The target was an NlpC/P60 domain-containing protein from the Bacillus cereus group: MSYEGEKWINPNASEVSGVIELALKQLGKPYVFGASGPNSFDCSGFIYYVYKNNGYSISRNSVAGYWPMVIKINDPQPGDLVFLQNTYTPGPSHMGIYLGNGEFIHAGSEQTGVVRGDVFSSYNQKHFLGYGRFKK

The starting design was a 77-residue minibinder: DDNMSEAEVMAEARKVLSEFARNMSVFREFRADMEAAGYGDLFAPGASLGEKLSKSPDFRRRFVNAFRRWKRRKAAQ

Computed backbone of the complex, before any changes:
Amino acid sequence: MSYEGEKWINPNASEVSGVIELALKQLGKPYVFGASGPNSFDCSGFIYYVYKNNGYSISRNSVAGYWPMVIKINDPQPGDLVFLQNTYTPGPSHMGIYLGNGEFIHAGSEQTGVVRGDVFSSYNQKHFLGYGRFKK
Amino acid sequence: DDNMSEAEVMAEARKVLSEFARNMSVFREFRADMEAAGYGDLFAPGASLGEKLSKSPDFRRRFVNAFRRWKRRKAAQ
């Protein structure tokens, strides 16, 4: 369960359960630049691992490479992608998987590993780019 | 300002979070106005906004009431 366990509705299990389920299993795993799982990830490698293992035909790419490939979404659903910009580099530079209610999961940094984030935090608001959805 | 039950406040909180996710400019404007008015503690770092709204009935009601008042004020401008 994401927030207060049973008090928040689980993400819709029938539509996105595999993506969300696999993503949550990675909580606490270390961040390693260039890694794509199963034991460690960088931010785009985490997305690749989760989606590849859920039947998506995607190639390993950078955040900047994934951004032009996604359908841009204004009304995000659990499983959709969150993109940030202008973090360590100009342009699309970080990403995670939206969990609903403003939360996402991502391989955050070498200090955090795979962790939950809040799109409404000061940092993420400053760097927010948009939401996306892979074509199936 | 309102007489909402705890269930109604929770439902409204979920609607507010969904609106913010869909329209980040509304969230940013609300935050900026609240910070300027001295209510910046609503956005204190630490626990996520969703977590605070889900875990604290007092925070939930205060936040929802602040947003509803702000929205009415914006509609009057």
């Amino acid at each position: 369960m994401s927030y207060e366990g049973e008090k928040w509705i689980n993400p819709n299990a029938s539509e996105v359960s595999g993506v969300i389920e696999l993503a949550l299993k990675q909580l606490g795993k270390p961040y390693v630049f260039g890694a794509s799982g199963p034991n460690s990830f960088d931010c785009s490698g985490f997305i690749y691992y989760v989606y590849k293992n859920n039947g998506y035909s995607i190639s390993r790419n950078s955040v900047a490479g994934y951004w032009p490939m996604v359908i841009k979404i204004n009304d995000p659903q659990p499983g959709d992608l969150v993109f940030l910009q202008n973090t360590y580099t100009p342009g699309p530079s970080h990403m995670g998987i939206y969990l609903g209610n403003g939360e996402f999961i991502h391989a955050g940094s070498e200090q955090t590993g795979v962790v939950r984030g809040d799109v409404f935090s000061s940092y993420n608001q400053k760097h927010f780019l948009g939401y996306g959805r892979f074509k199936k | 300002d309102d007489n909402m039950s705890e269930a109604e406040v929770m439902a409204e909180a979920r609607k507010v979070l969904s609106e913010f996710a869909r329209n980040m400019s509304v969230f940013r404007e609300f935050r900026a106005d609240m910070e300027a008015a001295g209510y910046g503690d609503l956005f204190a770092p630490g626990a996520s906004l969703g977590e605070k709204l889900s875990k604290s009935p007092d925070f939930r009601r205060r936040f929802v009431n602040a947003f509803r008042r702000w929205k009415r004020r914006k509609a009057a401008q």

The site centred on the target's Phe120, against which binder residues from helices 1, 2 and 4 packed. Around it lay the target's Trp8, Asp75, Asn101, Glu103, Asp118, Gln125, Phe128 and Tyr131. All structures and binding changes described here were computed, and none was measured in the lab.

The first trial was M24P, in helix 2, where the methionine packed against the target's Val119, Phe120 and Phe128. The binder was predicted to hold the target more loosely. Proline kept only the Phe128 contact, although the binder's Arg28 gained packing on the target's Gln125. Proline's constrained backbone may have suited this helix poorly.

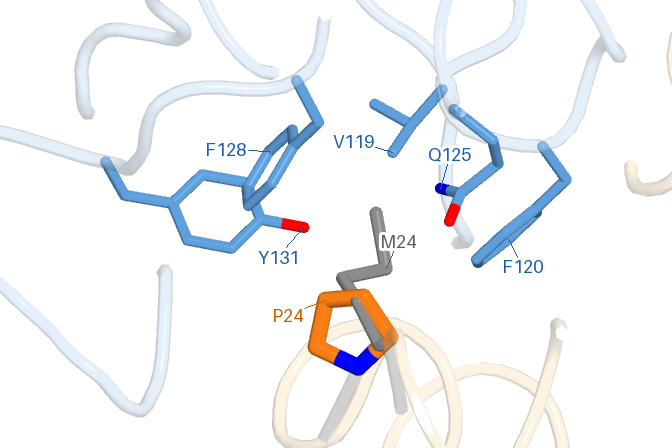
M24P near the target's Val119, Phe120 and Phe128, with the old side chain gray, the new one orange and target residues blue. In every panel, a dashed line is a polar contact in that particular model; the text follows the consensus of the predictions, so the two can differ.

R22N replaced a helix 1 arginine that rested on the target's Asp75. Against the running best, the variant was expected to bind more weakly. Asparagine still touched Asp75, but probably missed the attraction a positive charge has for that acid.

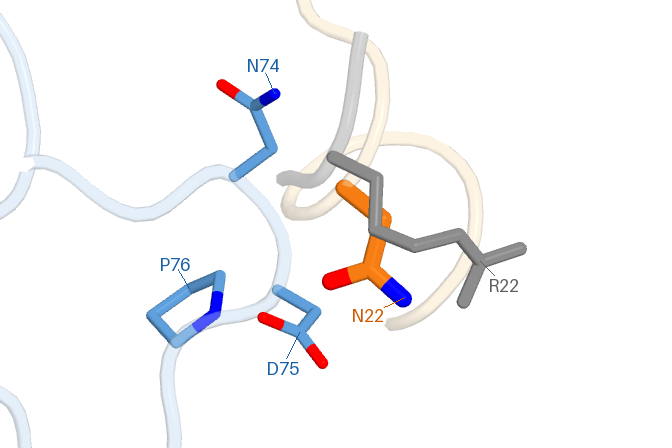
R22N beside the target's Asn74, Asp75 and Pro76.

L17R changed a helix 1 leucine that packed on the target's Asn101 and Phe120. Predicted affinity fell sharply. The binder could no longer be placed with confidence, so its contacts were unknown, though burying a charge here would plausibly be costly.

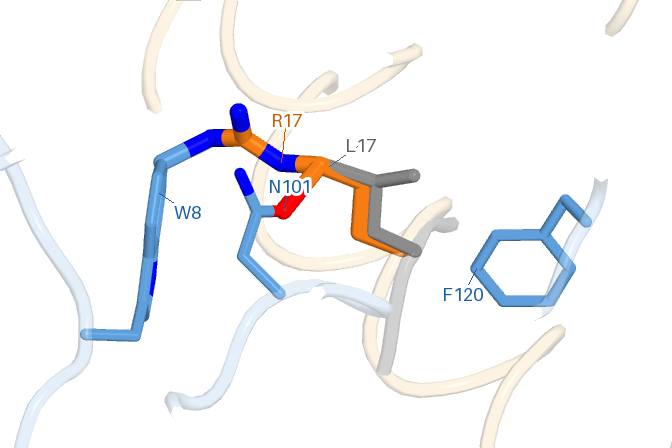
L17R with the target's Trp8, Asn101 and Phe120.

M10K altered a helix 1 methionine that only grazed the target's Trp8. This binder was modelled to bind much like the running best. Lysine brushed the target's Tyr3 and Trp8, apparently too lightly to matter.

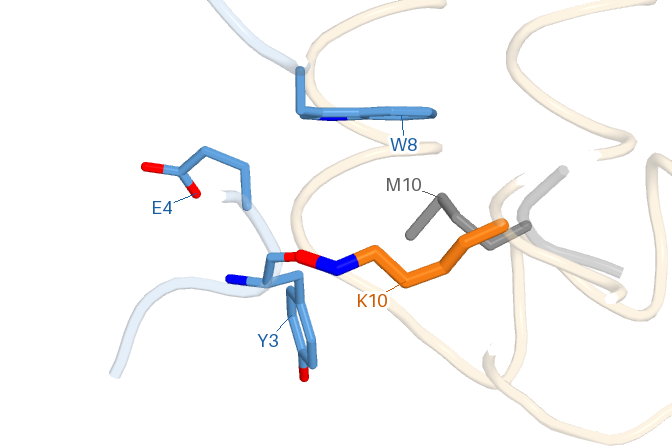
M10K near the target's Tyr3, Glu4 and Trp8.

S56A changed a loop serine with no lasting target contact. Variant and running best were predicted to bind about equally. Alanine also stayed clear of the target, which probably explained the tie.

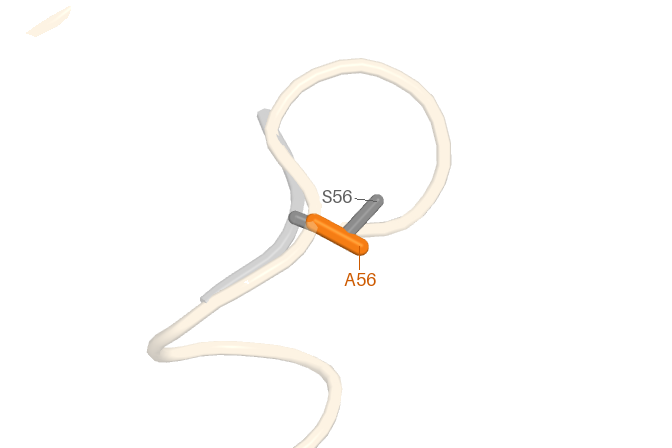
S56A, with no target residue close enough to draw.

A21Y replaced a helix 1 alanine whose backbone hydrogen-bonded to the target's Tyr131. Under this change, computed affinity dropped steeply. No reliable bound arrangement emerged, perhaps because the large ring did not fit.

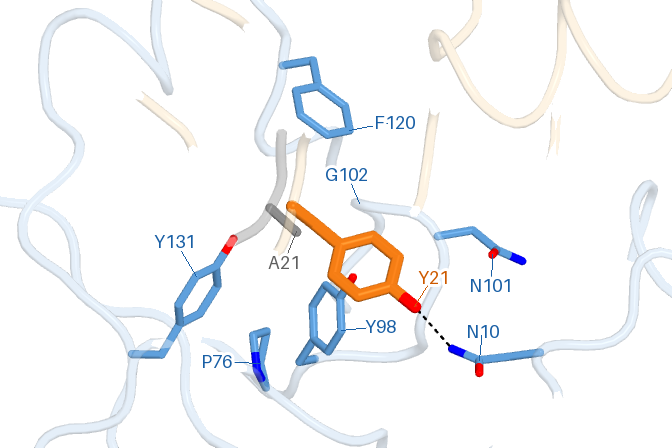
A21Y among the target's Pro76, Tyr98, Asn101 and Tyr131.

G50A changed a helix 4 glycine in faint contact with the target's Trp8 and Asn101. The binder was predicted to grip the target more tightly, and it became the running best. Alanine packed on the target's Glu103. Its methyl group may have filled a small gap while steadying the helix, which alanine favors more than glycine does.

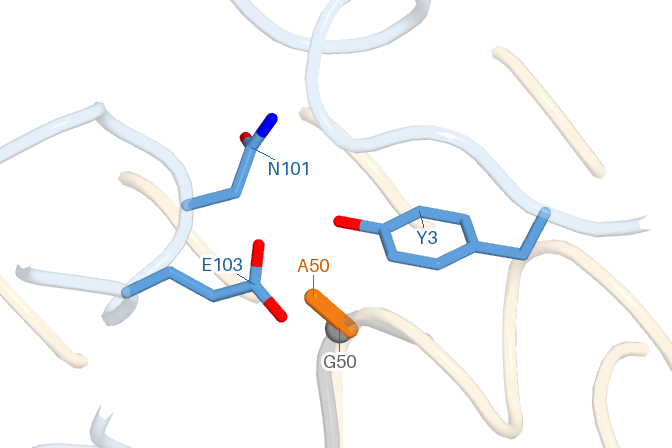
G50A with the target's Tyr3, Asn101 and Glu103.

F20Y added a hydroxyl to a helix 1 ring that packed on the target's Phe120. The variant was expected to bind far more weakly than the running best. Tyrosine kept that packing, so the contacts did not explain the loss. One possibility was that the hydroxyl lay buried without a hydrogen-bond partner.

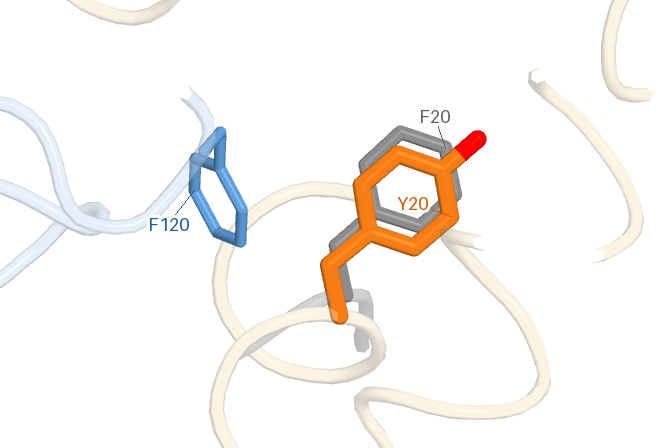
F20Y against the target's Phe120.

L49Y+E51L changed two helix 4 residues. Leu49 packed on the target's Phe120 and made a backbone hydrogen bond to its Asp118, while Glu51 skimmed its Tyr3 and Glu103. Modelled affinity hardly moved. Tyr49 preserved both interactions, Leu51 made no lasting contact, and the binder's Arg31 lost its hydrogen bond to the Phe120 backbone. Position 49 seemed to have room for a ring, though the two effects could have offset each other.

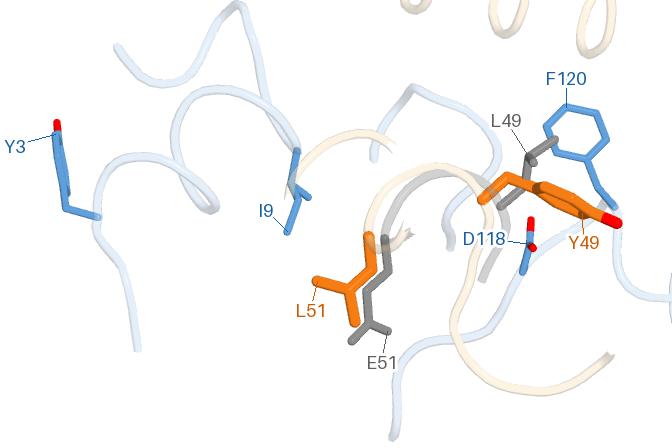
L49Y+E51L near the target's Tyr3, Asp118 and Phe120.

F20A+L49I changed two residues that both leaned on the target's Phe120. This binder was predicted to hold the target much more loosely. Both replacements still touched Phe120, and Ile49 kept the backbone bond to the target's Asp118. Removing a ring could have left a cavity, or the branched isoleucine could have fitted badly, but neither change was tested alone.

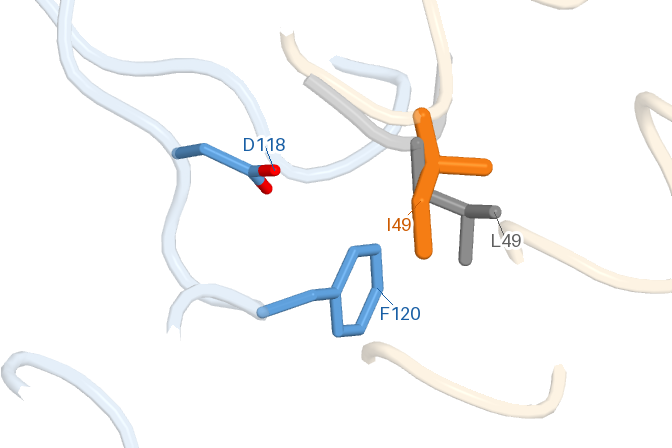
L49I with the target's Asp118 and Phe120.

A21I+M24I replaced the alanine bonded to the target's Tyr131 and the methionine lying on its Val119, Phe120 and Phe128. The variant was computed to bind more tightly, and both changes joined G50A in the running best. Ile21 kept the backbone bond and added packing on the target's Pro76, Asn101, Gly102 and Phe120. Ile24 retained only Phe128, and the binder's Arg31 lost a hydrogen bond to the target's Ser122. Isoleucine may have filled a hollow at position 21 that could not take tyrosine, but the credit belonged to the pair.

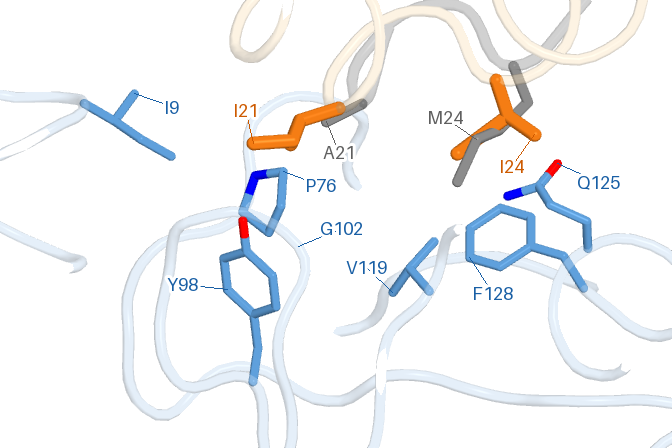
A21I+M24I among the target's Pro76, Gly102, Val119 and Phe128.

M10R+I21T changed Met10, by now packed on the target's Trp8, and the newly installed Ile21. Predicted affinity moved downward. Arg10 only grazed Trp8. Thr21 touched the target's Pro76 and Tyr131, kept the backbone bond and hydrogen-bonded to its Tyr98, but gave up Asn101, Gly102 and Phe120. Lost packing at either position could have outweighed the new bond.

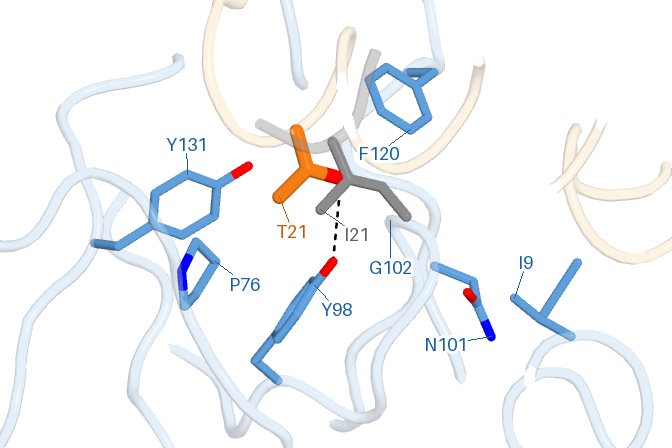
I21T with the target's Pro76, Tyr98, Phe120 and Tyr131.

A13S changed a helix 1 alanine that just reached the target's Trp8. The binder was expected to bind about as well as the running best. Serine made no persistent contact, suggesting that the original touch had contributed little.

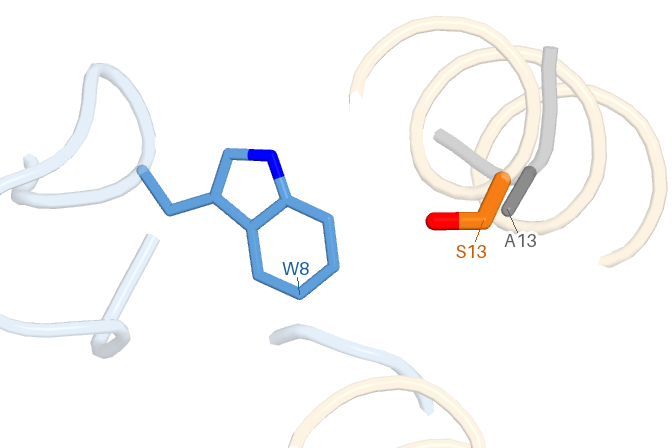
A13S near the target's Trp8.

R14Y replaced a helix 1 arginine lying against the target's Trp8. Variant and running best came out alike in predicted binding. Tyrosine packed on the target's Lys7 as well as Trp8, so either side chain seemed able to cover this surface.

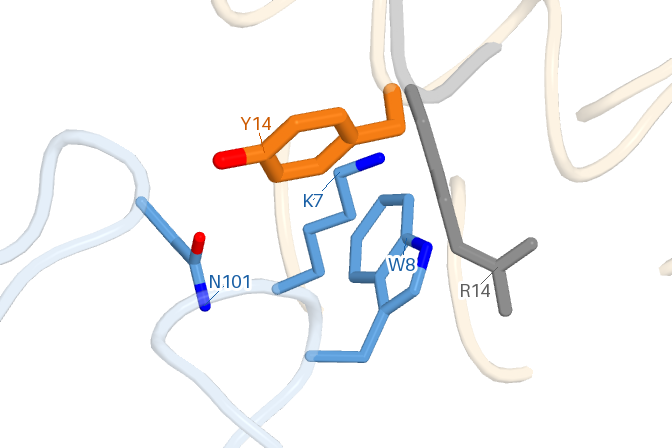
R14Y with the target's Lys7, Trp8 and Asn101.

S48R changed a loop serine that hydrogen-bonded to the target's Glu103 and packed on both Glu103 and Asp118. Computed affinity declined. Arginine kept the packing and formed a salt bridge with Glu103, but also came close to the target's Arg116. Repulsion between the two positive charges may have outweighed the bridge.

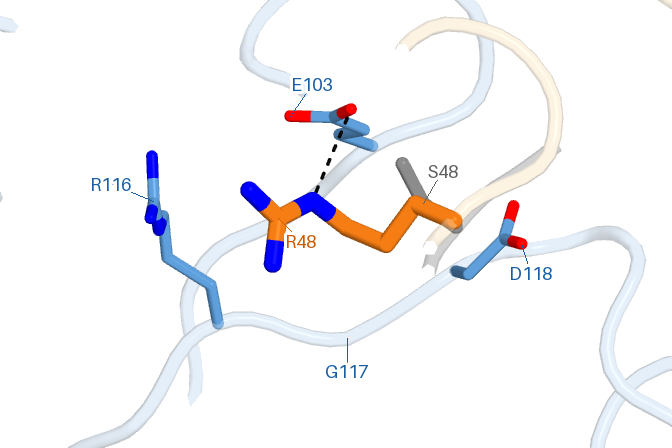
S48R beside the target's Glu103, Arg116 and Asp118.

L17H replaced the leucine that now packed on the target's Trp8, Asn101 and Phe120. This binder was modelled to bind more loosely. Histidine kept those contacts and added a hydrogen bond to the Asn101 backbone. Taken with L17R, this suggested that the spot preferred a nonpolar side chain, since polar groups pay to shed their water.

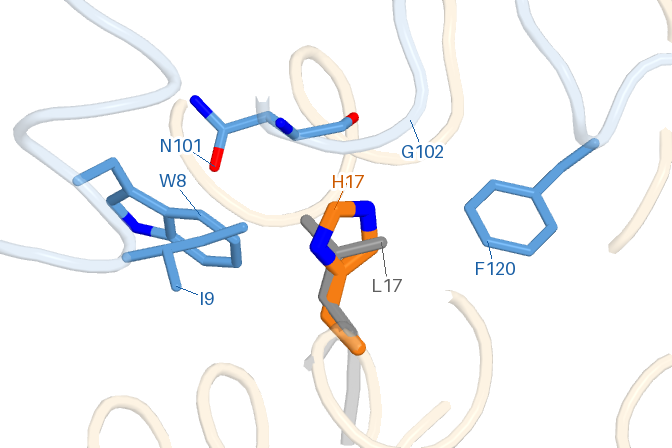
L17H among the target's Trp8, Asn101 and Phe120.

E51N changed a helix 4 glutamate at the fringe of the target's Glu103. The variant was predicted to match the running best. Asparagine's contact was equally faint, so the charge here probably mattered little.

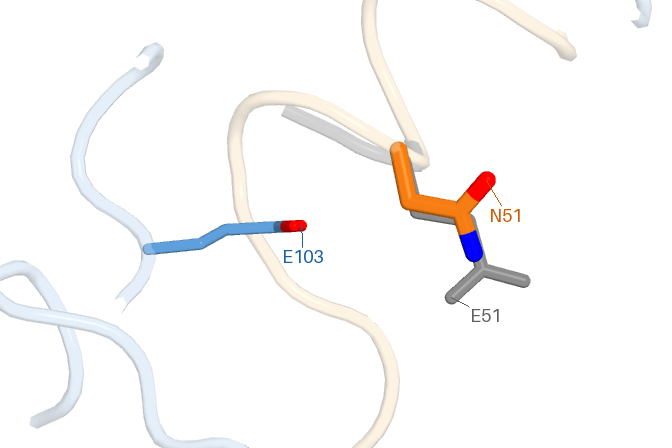
E51N near the target's Glu103.

I21E+R28Q changed Ile21, nestled between the target's Pro76 and Phe120, and Arg28 of helix 2, which packed on the target's Gln125 and hydrogen-bonded to its side chain and backbone. Expected affinity went down. Glu21 hydrogen-bonded to the target's Tyr98 and Asn101 backbone, but lost isoleucine's packing and the Tyr131 bond, and sat near the like-charged Asp75. Gln28 kept only the side-chain bond to Gln125. Either change could have been responsible.

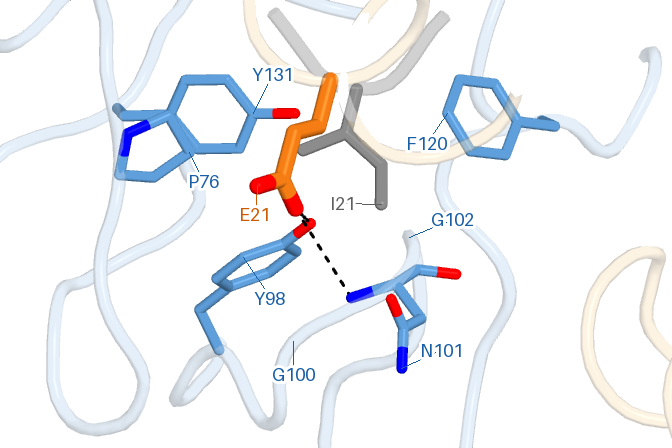
I21E with the target's Pro76, Tyr98, Asn101 and Tyr131.

S25E changed a helix 2 serine that had no regular contact with the target. The binder was predicted to bind more tightly, and the change was kept. Glutamate made no regular contact either, and the binder's Arg31 lost its hydrogen bond to the target's Phe120 backbone. The contacts did not account for the gain, although a steadier helix was one possibility.

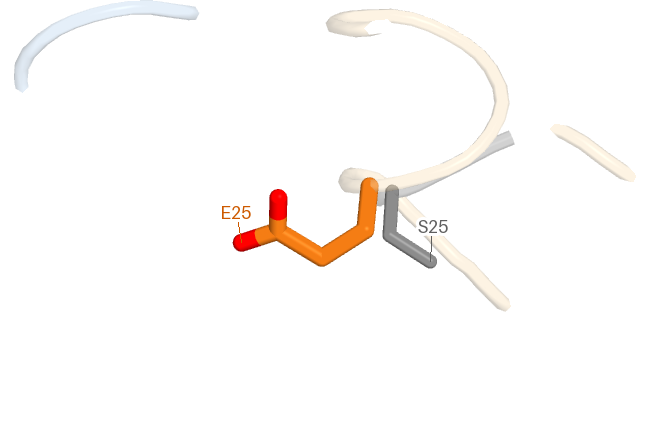
S25E, with no target residue within drawing range.

The best design overall carried A21I+M24I+S25E+G50A and was predicted to bind far better than the start, with a confidently modelled interface: DDNMSEAEVMAEARKVLSEFIRNIEVFREFRADMEAAGYGDLFAPGASLAEKLSKSPDFRRRFVNAFRRWKRRKAAQ

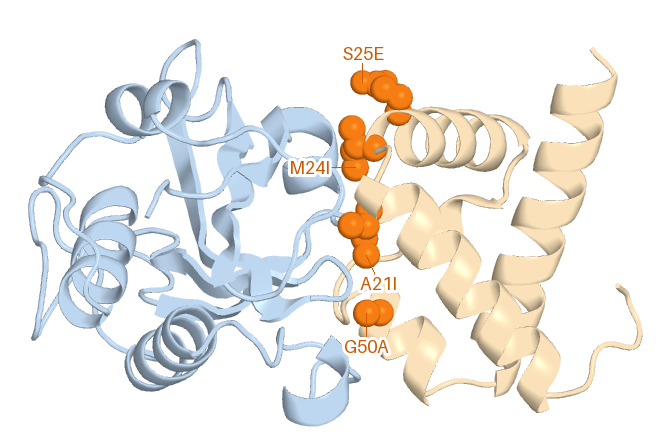
The final complex, with the target pale blue, the binder pale orange and the side chains that differ from the start as orange spheres.

The predictions favored a close-fitting nonpolar cluster around the target's Phe120, formed by the binder's Leu17, Phe20, Ile21, Ile24, Phe27 and Leu49. They preferred leucine at 17 and phenylalanine at 20, and isoleucines at 21 and 24 as a pair, while 49 accepted tyrosine in a double change. Backbone hydrogen bonds from binder positions 21 and 49 to the target's Tyr131 and Asp118 flanked this cluster.

At the rim, the predictions favored Ser48 beside the target's Glu103, Arg22 near its Asp75, alanine over glycine at 50 and, for unclear reasons, glutamate at 25. The binder's Arg28 hydrogen-bonded to the backbone of the target's Gln125 and Phe128, though its value was never isolated. Binder positions 10, 13, 14, 51 and 56 tolerated the single changes tried. The predictions argued against polar or charged side chains at 17, tyrosine at 20 or 21, proline at 24, and charges placed near like charges on the target. New hydrogen bonds and salt bridges did not rescue the variants that brought polar groups into the cluster or set like charges together.